The target is a YopX family protein from Helicobacter.

Target sequence: MKKNVIARGEMWHIQVMRKGRRIRFSTKLKANKENKEYILRNFEKLIEEYLNPPEFLNMQKNSFALFATDEIEMWSGYTDSTGKRIYENDLVEVNNEGIDISFVGVVKFCKDSKAFEVESNALADIFDFKCEVEVVGYKE

Starting minibinder sequence: NMTVAYALRMMDFLVRLYEAQVRQVRAEVGDPAEAERQIAELAERLESRIDRVIEMYDEEQRQ

Predicted starting complex, target first:
């Protein structure tokens, strides 16, 4: 599995895929080269510690809410044309040559419709209309 | 087979896409003249796309 270490603001973040979720969390380490090397050497350990925190940290779970940059992004239930799962906050390219459609947008979950949408259109409709969808990035 | 209901859903999808793109142009394009030009292009594309949906429907009815 790729070791995905991303600079977000002044800190390194780790991104992993686990059980239908894309999880990005702050390592709390400044985004410099030495810290990146440390993170890469300890990649699985840091992920395990985040997913299975010590008992005293579980008792202080309000303190974990202070990591505003931590994100858990849900799988939409759909797969793109290359076989990649489409997650919340993915940037997708949508094409349908028959009706002259080509646009890029961010996948968002809309609470009102209870559906994943791109540019105010449900992913379910996009796929039902035989559009081709490709993940081309994600919102940072 | 493409039903009338399906074709209407496709047209609704195209209108929603157009509206979202217009909102984006108005939010991001500072020059009013350039924004107006881009919106006019979006409107022309919407018309063309709706025409294509109608043609797809008509073609399927001939089969």

All structures and outcomes here are computed predictions, untested by experiment.

Trial 1. In the starting binder, Gln21 grazes the target's Phe103, and Arg23 hydrogen-bonds to the target's Ser120. What happens with Gln21Tyr and Arg23His together?

Result: Predicted affinity is much lower, so the starting design remains the running best. The variant has no reliable placement on the target. Histidine may be too short to reach Ser120, or tyrosine may crowd Phe103, but the two effects cannot be separated.

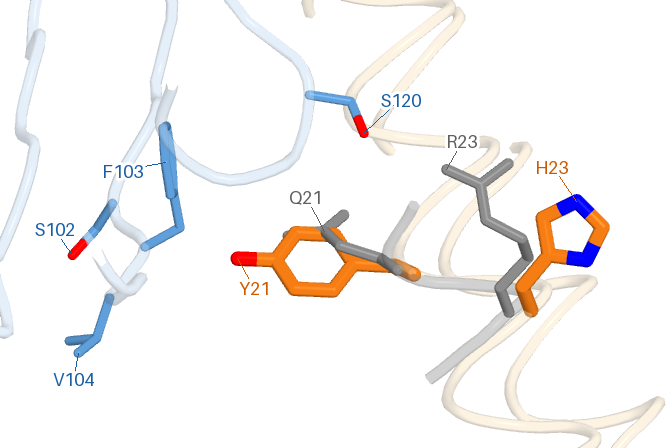
Gln21Tyr and Arg23His near target Ser102, Phe103, Val104 and Ser120, with old side chains gray, new ones orange and target residues blue. The close-ups each come from a single predicted structure, whose polar contacts are dashed; some don't hold up in repeat predictions, and the text doesn't count them.

Trial 2. Phe13, in the binder's first helix, rests against target Ile101, Asn121, Ile126 and Phe129. How does Phe13Pro fare?

Result: It is predicted to bind far more weakly, with no trustworthy bound structure. Proline removes the aromatic ring and cannot donate a helical backbone hydrogen bond, so both the packing and the helix probably suffer.

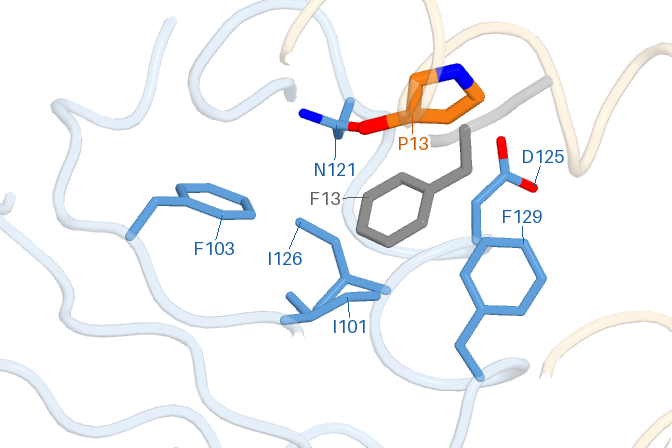
Phe13Pro among target Ile101, Phe103, Asn121, Ile126 and Phe129.

Trial 3. The binder's Met10 lies against target Ile99 and Phe129. What does Met10Ile do?

Result: The variant is a poorer predicted binder. Ile10 still meets Phe129 but loses Ile99. Both side chains are hydrophobic, but the shorter, branched isoleucine seems unable to span the two target residues as flexible methionine does.

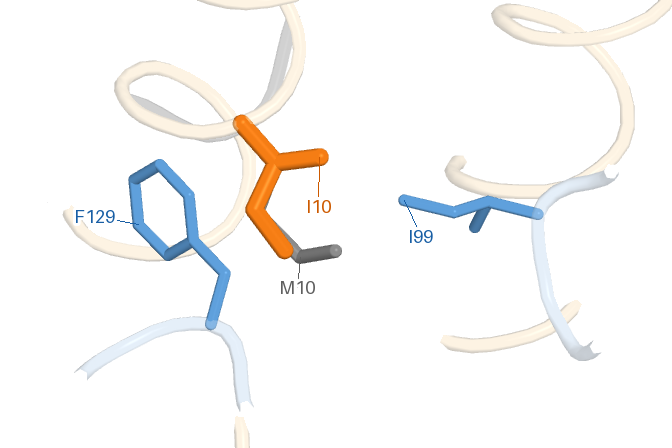
Met10Ile beside target Ile99 and Phe129.

Trial 4. The binder's Leu17 touches target Phe103 and Glu119. What follows from Leu17Glu?

Result: Predicted affinity is far lower, and the binder's position becomes uncertain. A negative charge here would probably repel Glu119 and be costly to bury against the Phe103 ring.

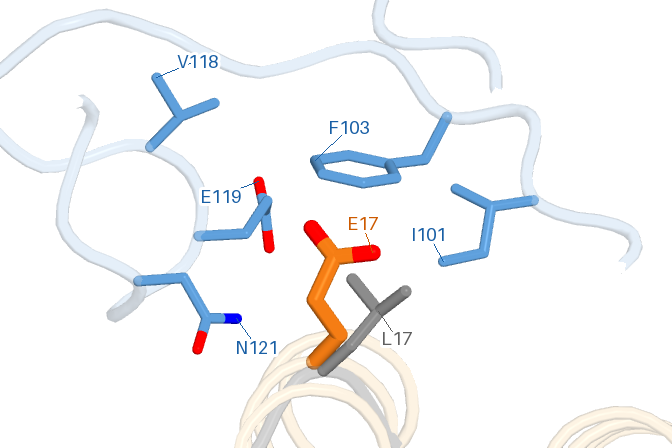
Leu17Glu overlaid on the earlier complex, with target Ile101, Phe103 and Glu119.

Trial 5. Binder Met10 and Phe13 share the target's Phe129 and reach its Ile99 and Ile101 respectively, while binder Gln24 brushes target Glu119. What is the effect of Met10Thr, Phe13Leu and Gln24Leu?

Result: This combination is predicted to bind much worse, and its contacts cannot be assigned reliably. Shrinking two neighbouring hydrophobic side chains plausibly leaves the target's nonpolar patch poorly covered, though no single edit can be blamed.

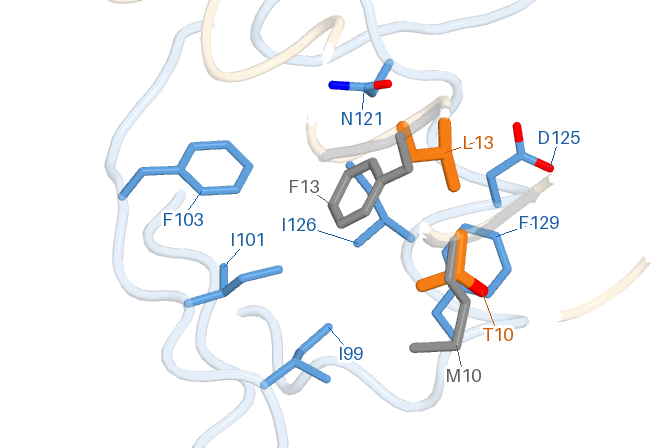
Met10Thr and Phe13Leu overlaid on the earlier complex, with target Ile99, Ile101, Phe103 and Phe129.

Trial 6. Binder Ala20 sits against target Glu119, whereas binder Asp12 and Val25 have no lasting contact with the target. What comes of Asp12Gly, Ala20Asn and Val25Ala?

Result: The design is predicted to bind better and becomes the running best, with all three edits carried forward. Asn20 stays against Glu119 and hydrogen-bonds to its backbone. Binder Phe13 gains contact with target Phe103, while binder Arg23 loses its bond to target Ser120. The new hydrogen bond may help, as may removing a negative charge from a binder that faces an acidic site, but the credit cannot be divided.

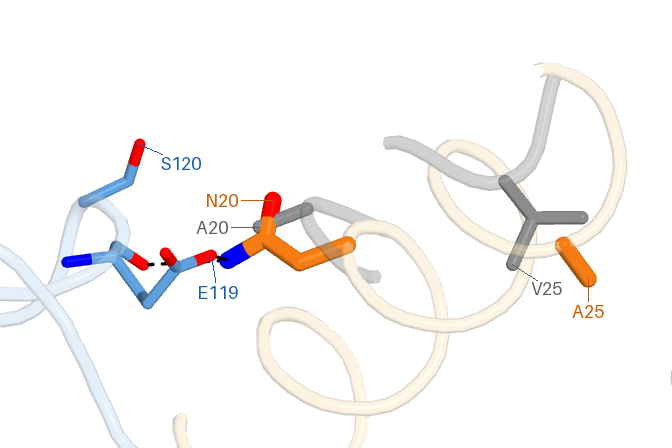
Ala20Asn and Val25Ala, with target Glu119 and Ser120.

Trial 7. Binder Tyr6 lies against target Asp128 and Phe129 and hydrogen-bonds to the Asp128 backbone. How does Tyr6Phe, which removes the hydroxyl, compare?

Result: Predicted affinity is about the same, and the running best keeps tyrosine. Phe6 touches both target residues without the hydrogen bond, and binder Asn20 loses its packing against target Glu119. The ring appears to matter more than the hydroxyl.

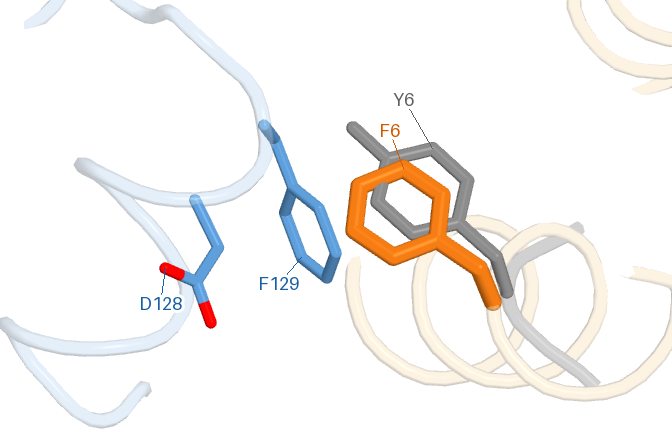
Tyr6Phe beside target Asp128 and Phe129.

Trial 8. In the running best, Leu17 contacts target Ile101 and Phe103. What happens with Leu17His?

Result: The variant is predicted to bind far more tightly and becomes the running best. His17 keeps both contacts and adds a hydrogen bond to target Glu119. Histidine probably suits this border between nonpolar and acidic surface because its ring offers both a flat face for packing and a hydrogen-bond donor.

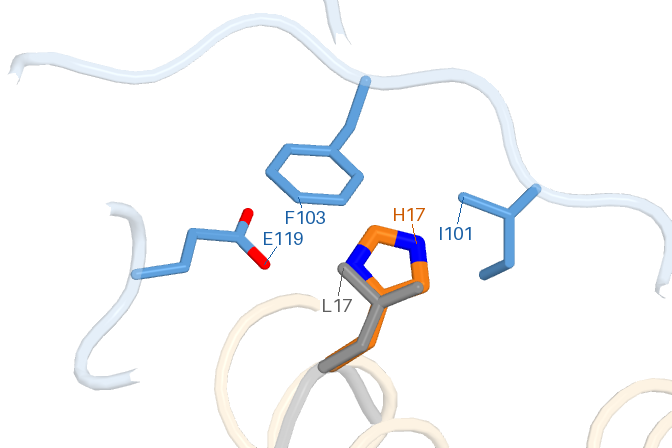
Leu17His with target Ile101, Phe103 and Glu119.

Trial 9. Arg49, in the binder's second helix, runs along target Asp100 and Ile101, forming a salt bridge with Asp100 and a hydrogen bond to its backbone. What does Arg49Ala do?

Result: It is predicted to bind more weakly, so arginine stays. Ala49 only grazes target Ile99, and binder Arg52 stops packing against target Ile99 and Asp100. New contacts from binder Phe13 to target Ile126 and from binder Leu14 to Ile99 apparently do not make up for the loosened hold on Asp100.

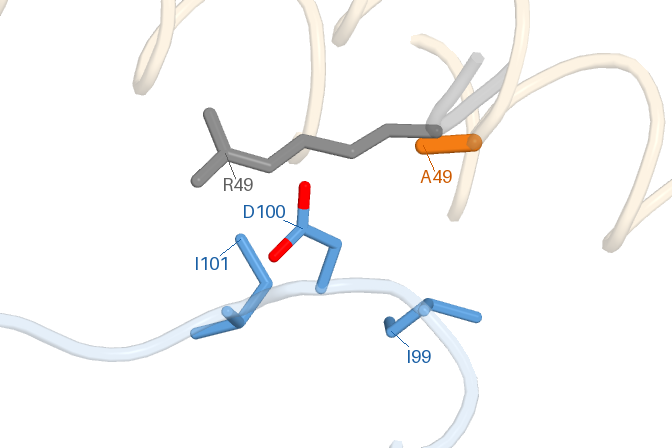
Arg49Ala near target Ile99, Asp100 and Ile101.

Trial 10. Binder Asn20 touches and hydrogen-bonds to target Glu119. Binder Arg52 bonds to the backbone of target Glu97 and leans on target Ile99 and Asp100. How do Asn20Ala and Arg52Leu fare together?

Result: Predicted affinity is higher, and both edits enter the running best. The two hydrogen bonds disappear, but Ala20 still touches Glu119, Leu52 rests on Ile99, and binder Arg16 gains contact with target Ser120. Leucine may be a better partner for the nonpolar Ile99, although neither edit is tested alone. Asparagine at position 20 appears dispensable.

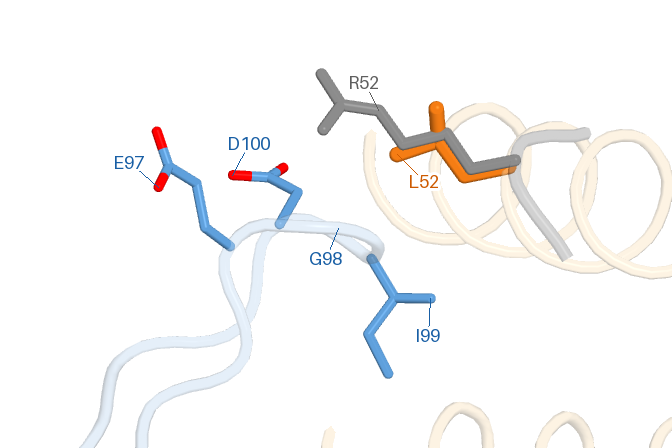
Arg52Leu beside target Glu97, Gly98, Ile99 and Asp100.

Trial 11. Binder Tyr6 still touches target Asp128 and Phe129 and bonds to the Asp128 backbone. What does Tyr6Phe do in the current running best?

Result: It is predicted to bind about equally well, and tyrosine is retained. Phe6 again keeps the packing and gives up the hydrogen bond. Agreement across two backgrounds strengthens the inference that this bond contributes little.

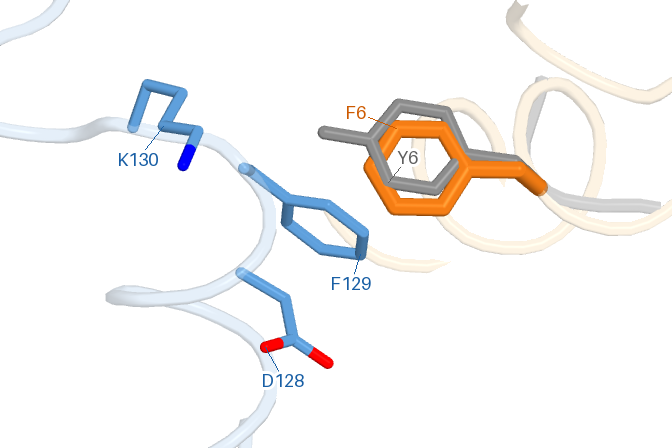
Tyr6Phe with target Asp128, Phe129 and Lys130.

Trial 12. Binder Arg9 forms salt bridges with target Asp125 and Asp128 and lies against target Phe129. Binder His17 meets target Ile101, Phe103 and Glu119, and binder Arg45 pairs with target Asp100. What follows from Arg9Phe, His17Lys and Arg45Lys?

Result: The variant is a much poorer predicted binder, with no dependable bound arrangement. Phenylalanine cannot form the salt bridges of Arg9, and lysine lacks the ring of His17, while Arg45Lys preserves the charge. The first two edits are therefore the likelier causes, but this trial does not isolate them.

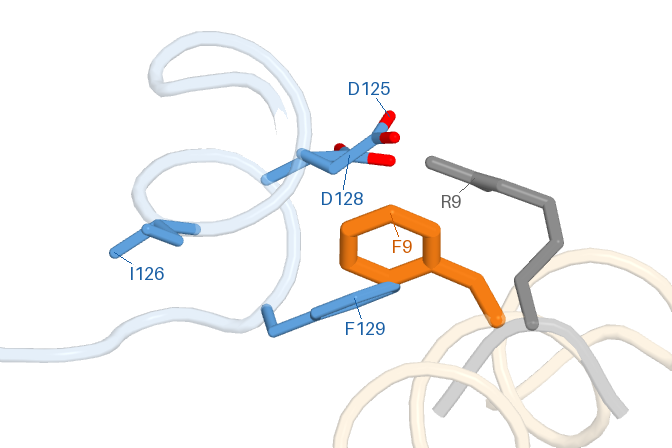
Arg9Phe overlaid on the earlier complex, with target Asp125, Ile126, Asp128 and Phe129.

Trial 13. Binder Arg16 touches target Ser120 and hydrogen-bonds to target Asn121. Binder His17 bonds to target Glu119, and binder Arg45 forms a salt bridge with target Asp100. What is the effect of Arg16Glu, His17Asp and Arg45Tyr?

Result: Predicted affinity is much lower, and the binder cannot be placed with confidence. The edits remove two positive charges and add two negative ones opposite an acidic surface. Repulsion is a likely explanation, consistent with Leu17Glu.

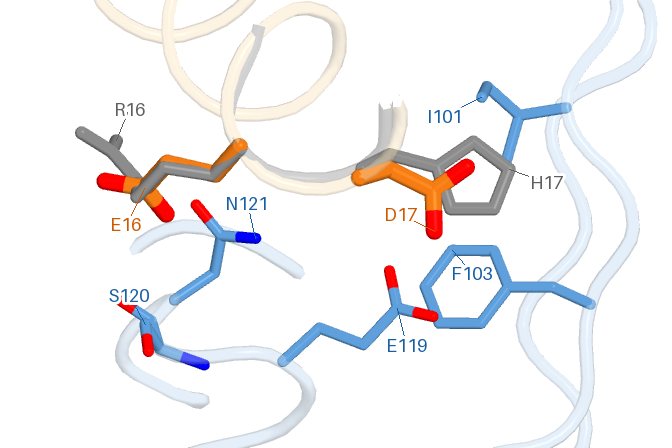
Arg16Glu and His17Asp overlaid on the earlier complex, with target Phe103, Glu119, Ser120 and Asn121.

Trial 14. Binder Phe13 now nestles among target Ile99, Ile101, Phe103, Asn121, Phe129 and Cys131. How does Phe13His compare?

Result: It is predicted to bind far worse. His13 forms hydrogen bonds with Asn121 and still touches Phe129, but loses Ile99, Ile101, Phe103 and Cys131. At position 17, histidine adds a bond while preserving the packing. Here the bonds come at the expense of packing, apparently a poor exchange in a largely hydrophobic pocket.

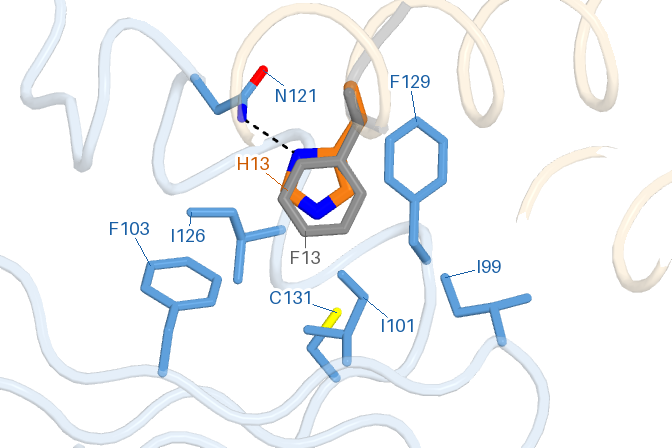
Phe13His among target Ile99, Ile101, Phe103, Asn121, Phe129 and Cys131.

Trial 15. Binder Phe13 occupies that same pocket, binder Ala20 touches target Glu119, and binder Val53 just reaches target Ile99. What comes of Phe13Glu, Ala20Ile and Val53Lys?

Result: The design is predicted to bind much more weakly, and no credible complex emerges. Burying glutamate in the pocket is a plausible cause, given the other substitutions at position 13. Lysine near Ile99 and extra bulk near Glu119 could also contribute.

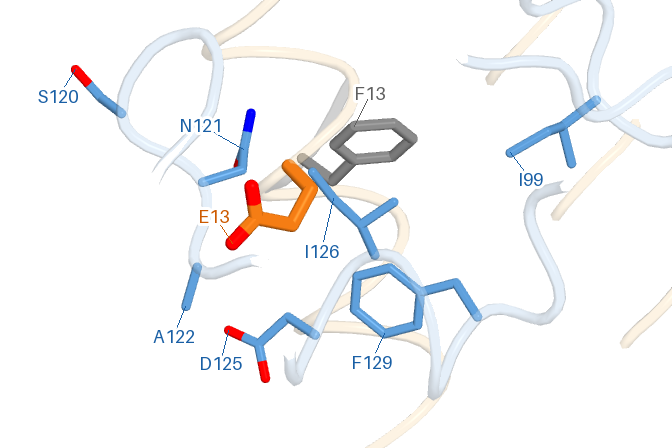
Phe13Glu overlaid on the earlier complex, with target Ile99, Asn121, Asp125, Ile126 and Phe129.

Trial 16. Binder Met11 makes no persistent target contact. Binder His17 bonds to target Glu119 while touching target Ile101 and Phe103, and binder Arg49 holds both the side chain and backbone of target Asp100. What happens with Met11Phe, His17Leu and Arg49Gln?

Result: Predicted affinity is lower. Phe11 stays out of the interface, and Leu17 touches Phe103 and Glu119 without a hydrogen bond. Gln49 keeps only the bond to the Asp100 backbone. Among other shifts, binder Phe13 trades target Ile99 and Phe103 for target Ile126 and a backbone bond to target Asn121, and binder Arg16 gains a salt bridge with target Asp125. Trials 8 and 9 suggest that the cost lies at positions 17 and 49.

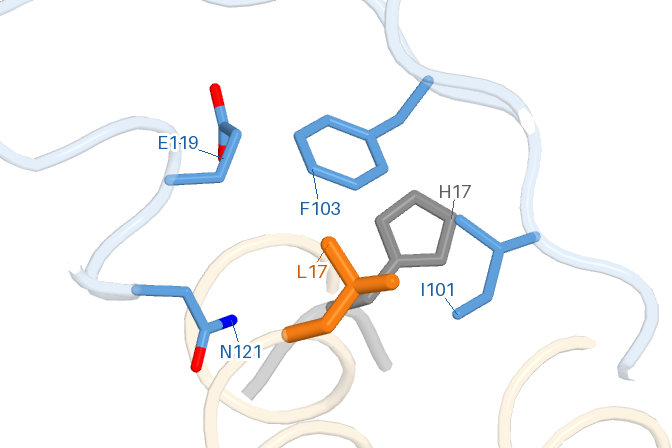
His17Leu with target Ile101, Phe103, Glu119 and Asn121.

Trial 17. Binder Tyr6 lies on target Asp128 and Phe129, binder Arg49 on target Asp100 and Ile101, and binder Leu52 on target Ile99. How do Tyr6Thr, Arg49Gln and Leu52Ala fare?

Result: This is a far poorer predicted binder, and it shifts on the target. Thr6 and Ala52 keep their packing partners, though the bond to Asp128 is gone. Gln49 bonds to the backbone of Ile99 and Asp100 but makes no salt bridge. Binder Phe13 moves from Ile99 and Ile101 toward target Ala122 and Ala124, and Phe129 exchanges contact with binder Arg9 for binder Met2. Trimming three supporting side chains at once may let the central ring slip out of place.

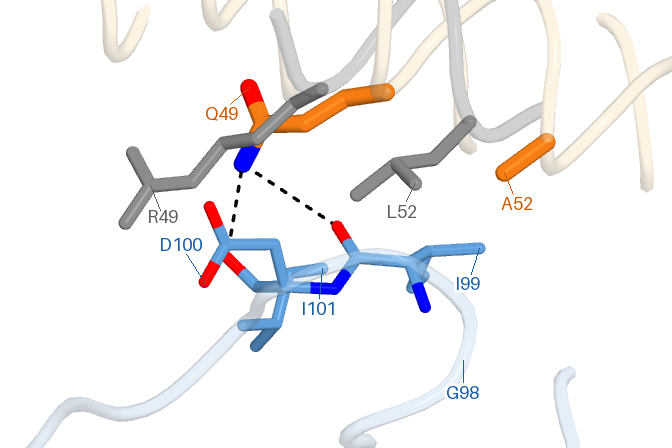
Arg49Gln and Leu52Ala beside target Gly98, Ile99, Asp100 and Ile101.

Trial 18. Binder Met10 spans target Ile99 and Phe129, and binder Val53 lightly touches the same Ile99. What do Met10Tyr and Val53Leu do?

Result: The variant is predicted to bind much worse, leaving the running best unchanged. Tyr10 keeps both contacts and adds a hydrogen bond to target Asn96, while Leu53 remains at the margin. However, binder Phe13 loses Ile99, and binder Arg49 loses its salt bridge with target Asp100. The added bulk may disturb neighbouring contacts that are worth more than the new bond.

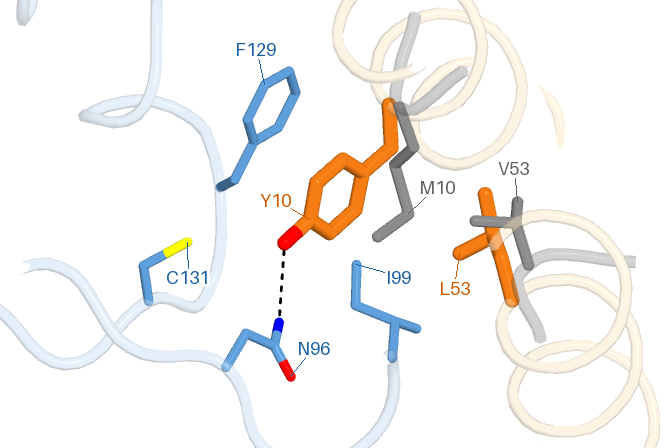
Met10Tyr and Val53Leu near target Asn96, Ile99, Phe129 and Cys131.

The best design overall comes from trial 10 and is predicted to bind far more tightly than the starting design, with a confidently modelled interface. It carries Asp12Gly, Leu17His, Val25Ala and Arg52Leu, with position 20 back to its original alanine.

Final sequence: NMTVAYALRMMGFLVRHYEAQVRQARAEVGDPAEAERQIAELAERLESRIDLVIEMYDEEQRQ

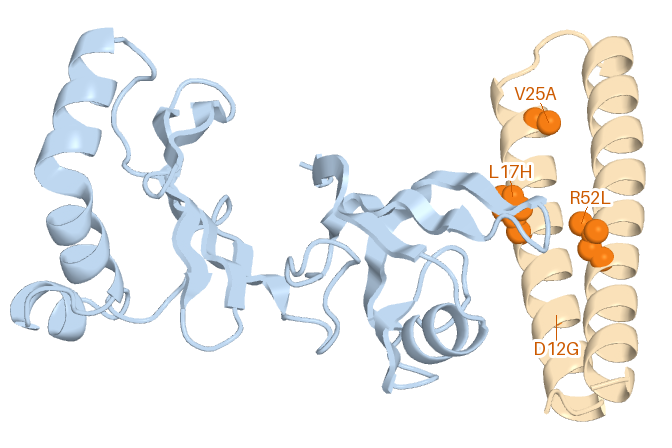
The whole final complex, with the target pale blue, the binder pale orange and the side chains that differ from the start as orange spheres.

For this target, the predictions favor a hydrophobic centre bordered by positive charges and hydrogen-bond donors. In the binder's first helix, they favor phenylalanine at position 13 to fill the pocket around target Ile99, Ile101, Phe103 and Phe129. Beside it, a flexible methionine at position 10 spans Ile99 and Phe129, and the untested Leu14 meets Ile101. Histidine at binder position 17 gives the clearest single gain in predicted affinity, probably by combining packing with a bond to target Glu119. At binder position 6, tyrosine and phenylalanine serve about equally, and alanine suffices at position 20.

Around that centre, the predictions favor arginine at binder position 49 to hold target Asp100. Evidence from combined edits, which is less direct, supports binder Arg9 against target Asp125 and Asp128, binder Arg16 near target Asn121, binder Arg45 near target Asp100, and binder Leu52 against target Ile99.

The predictions argue against proline or polar side chains at binder position 13, acidic ones at position 17, and shortening the side chain at position 10 or 49. Extra bulk around position 10 also looks risky. An added hydrogen bond appears worthwhile only when it leaves the central hydrophobic packing intact.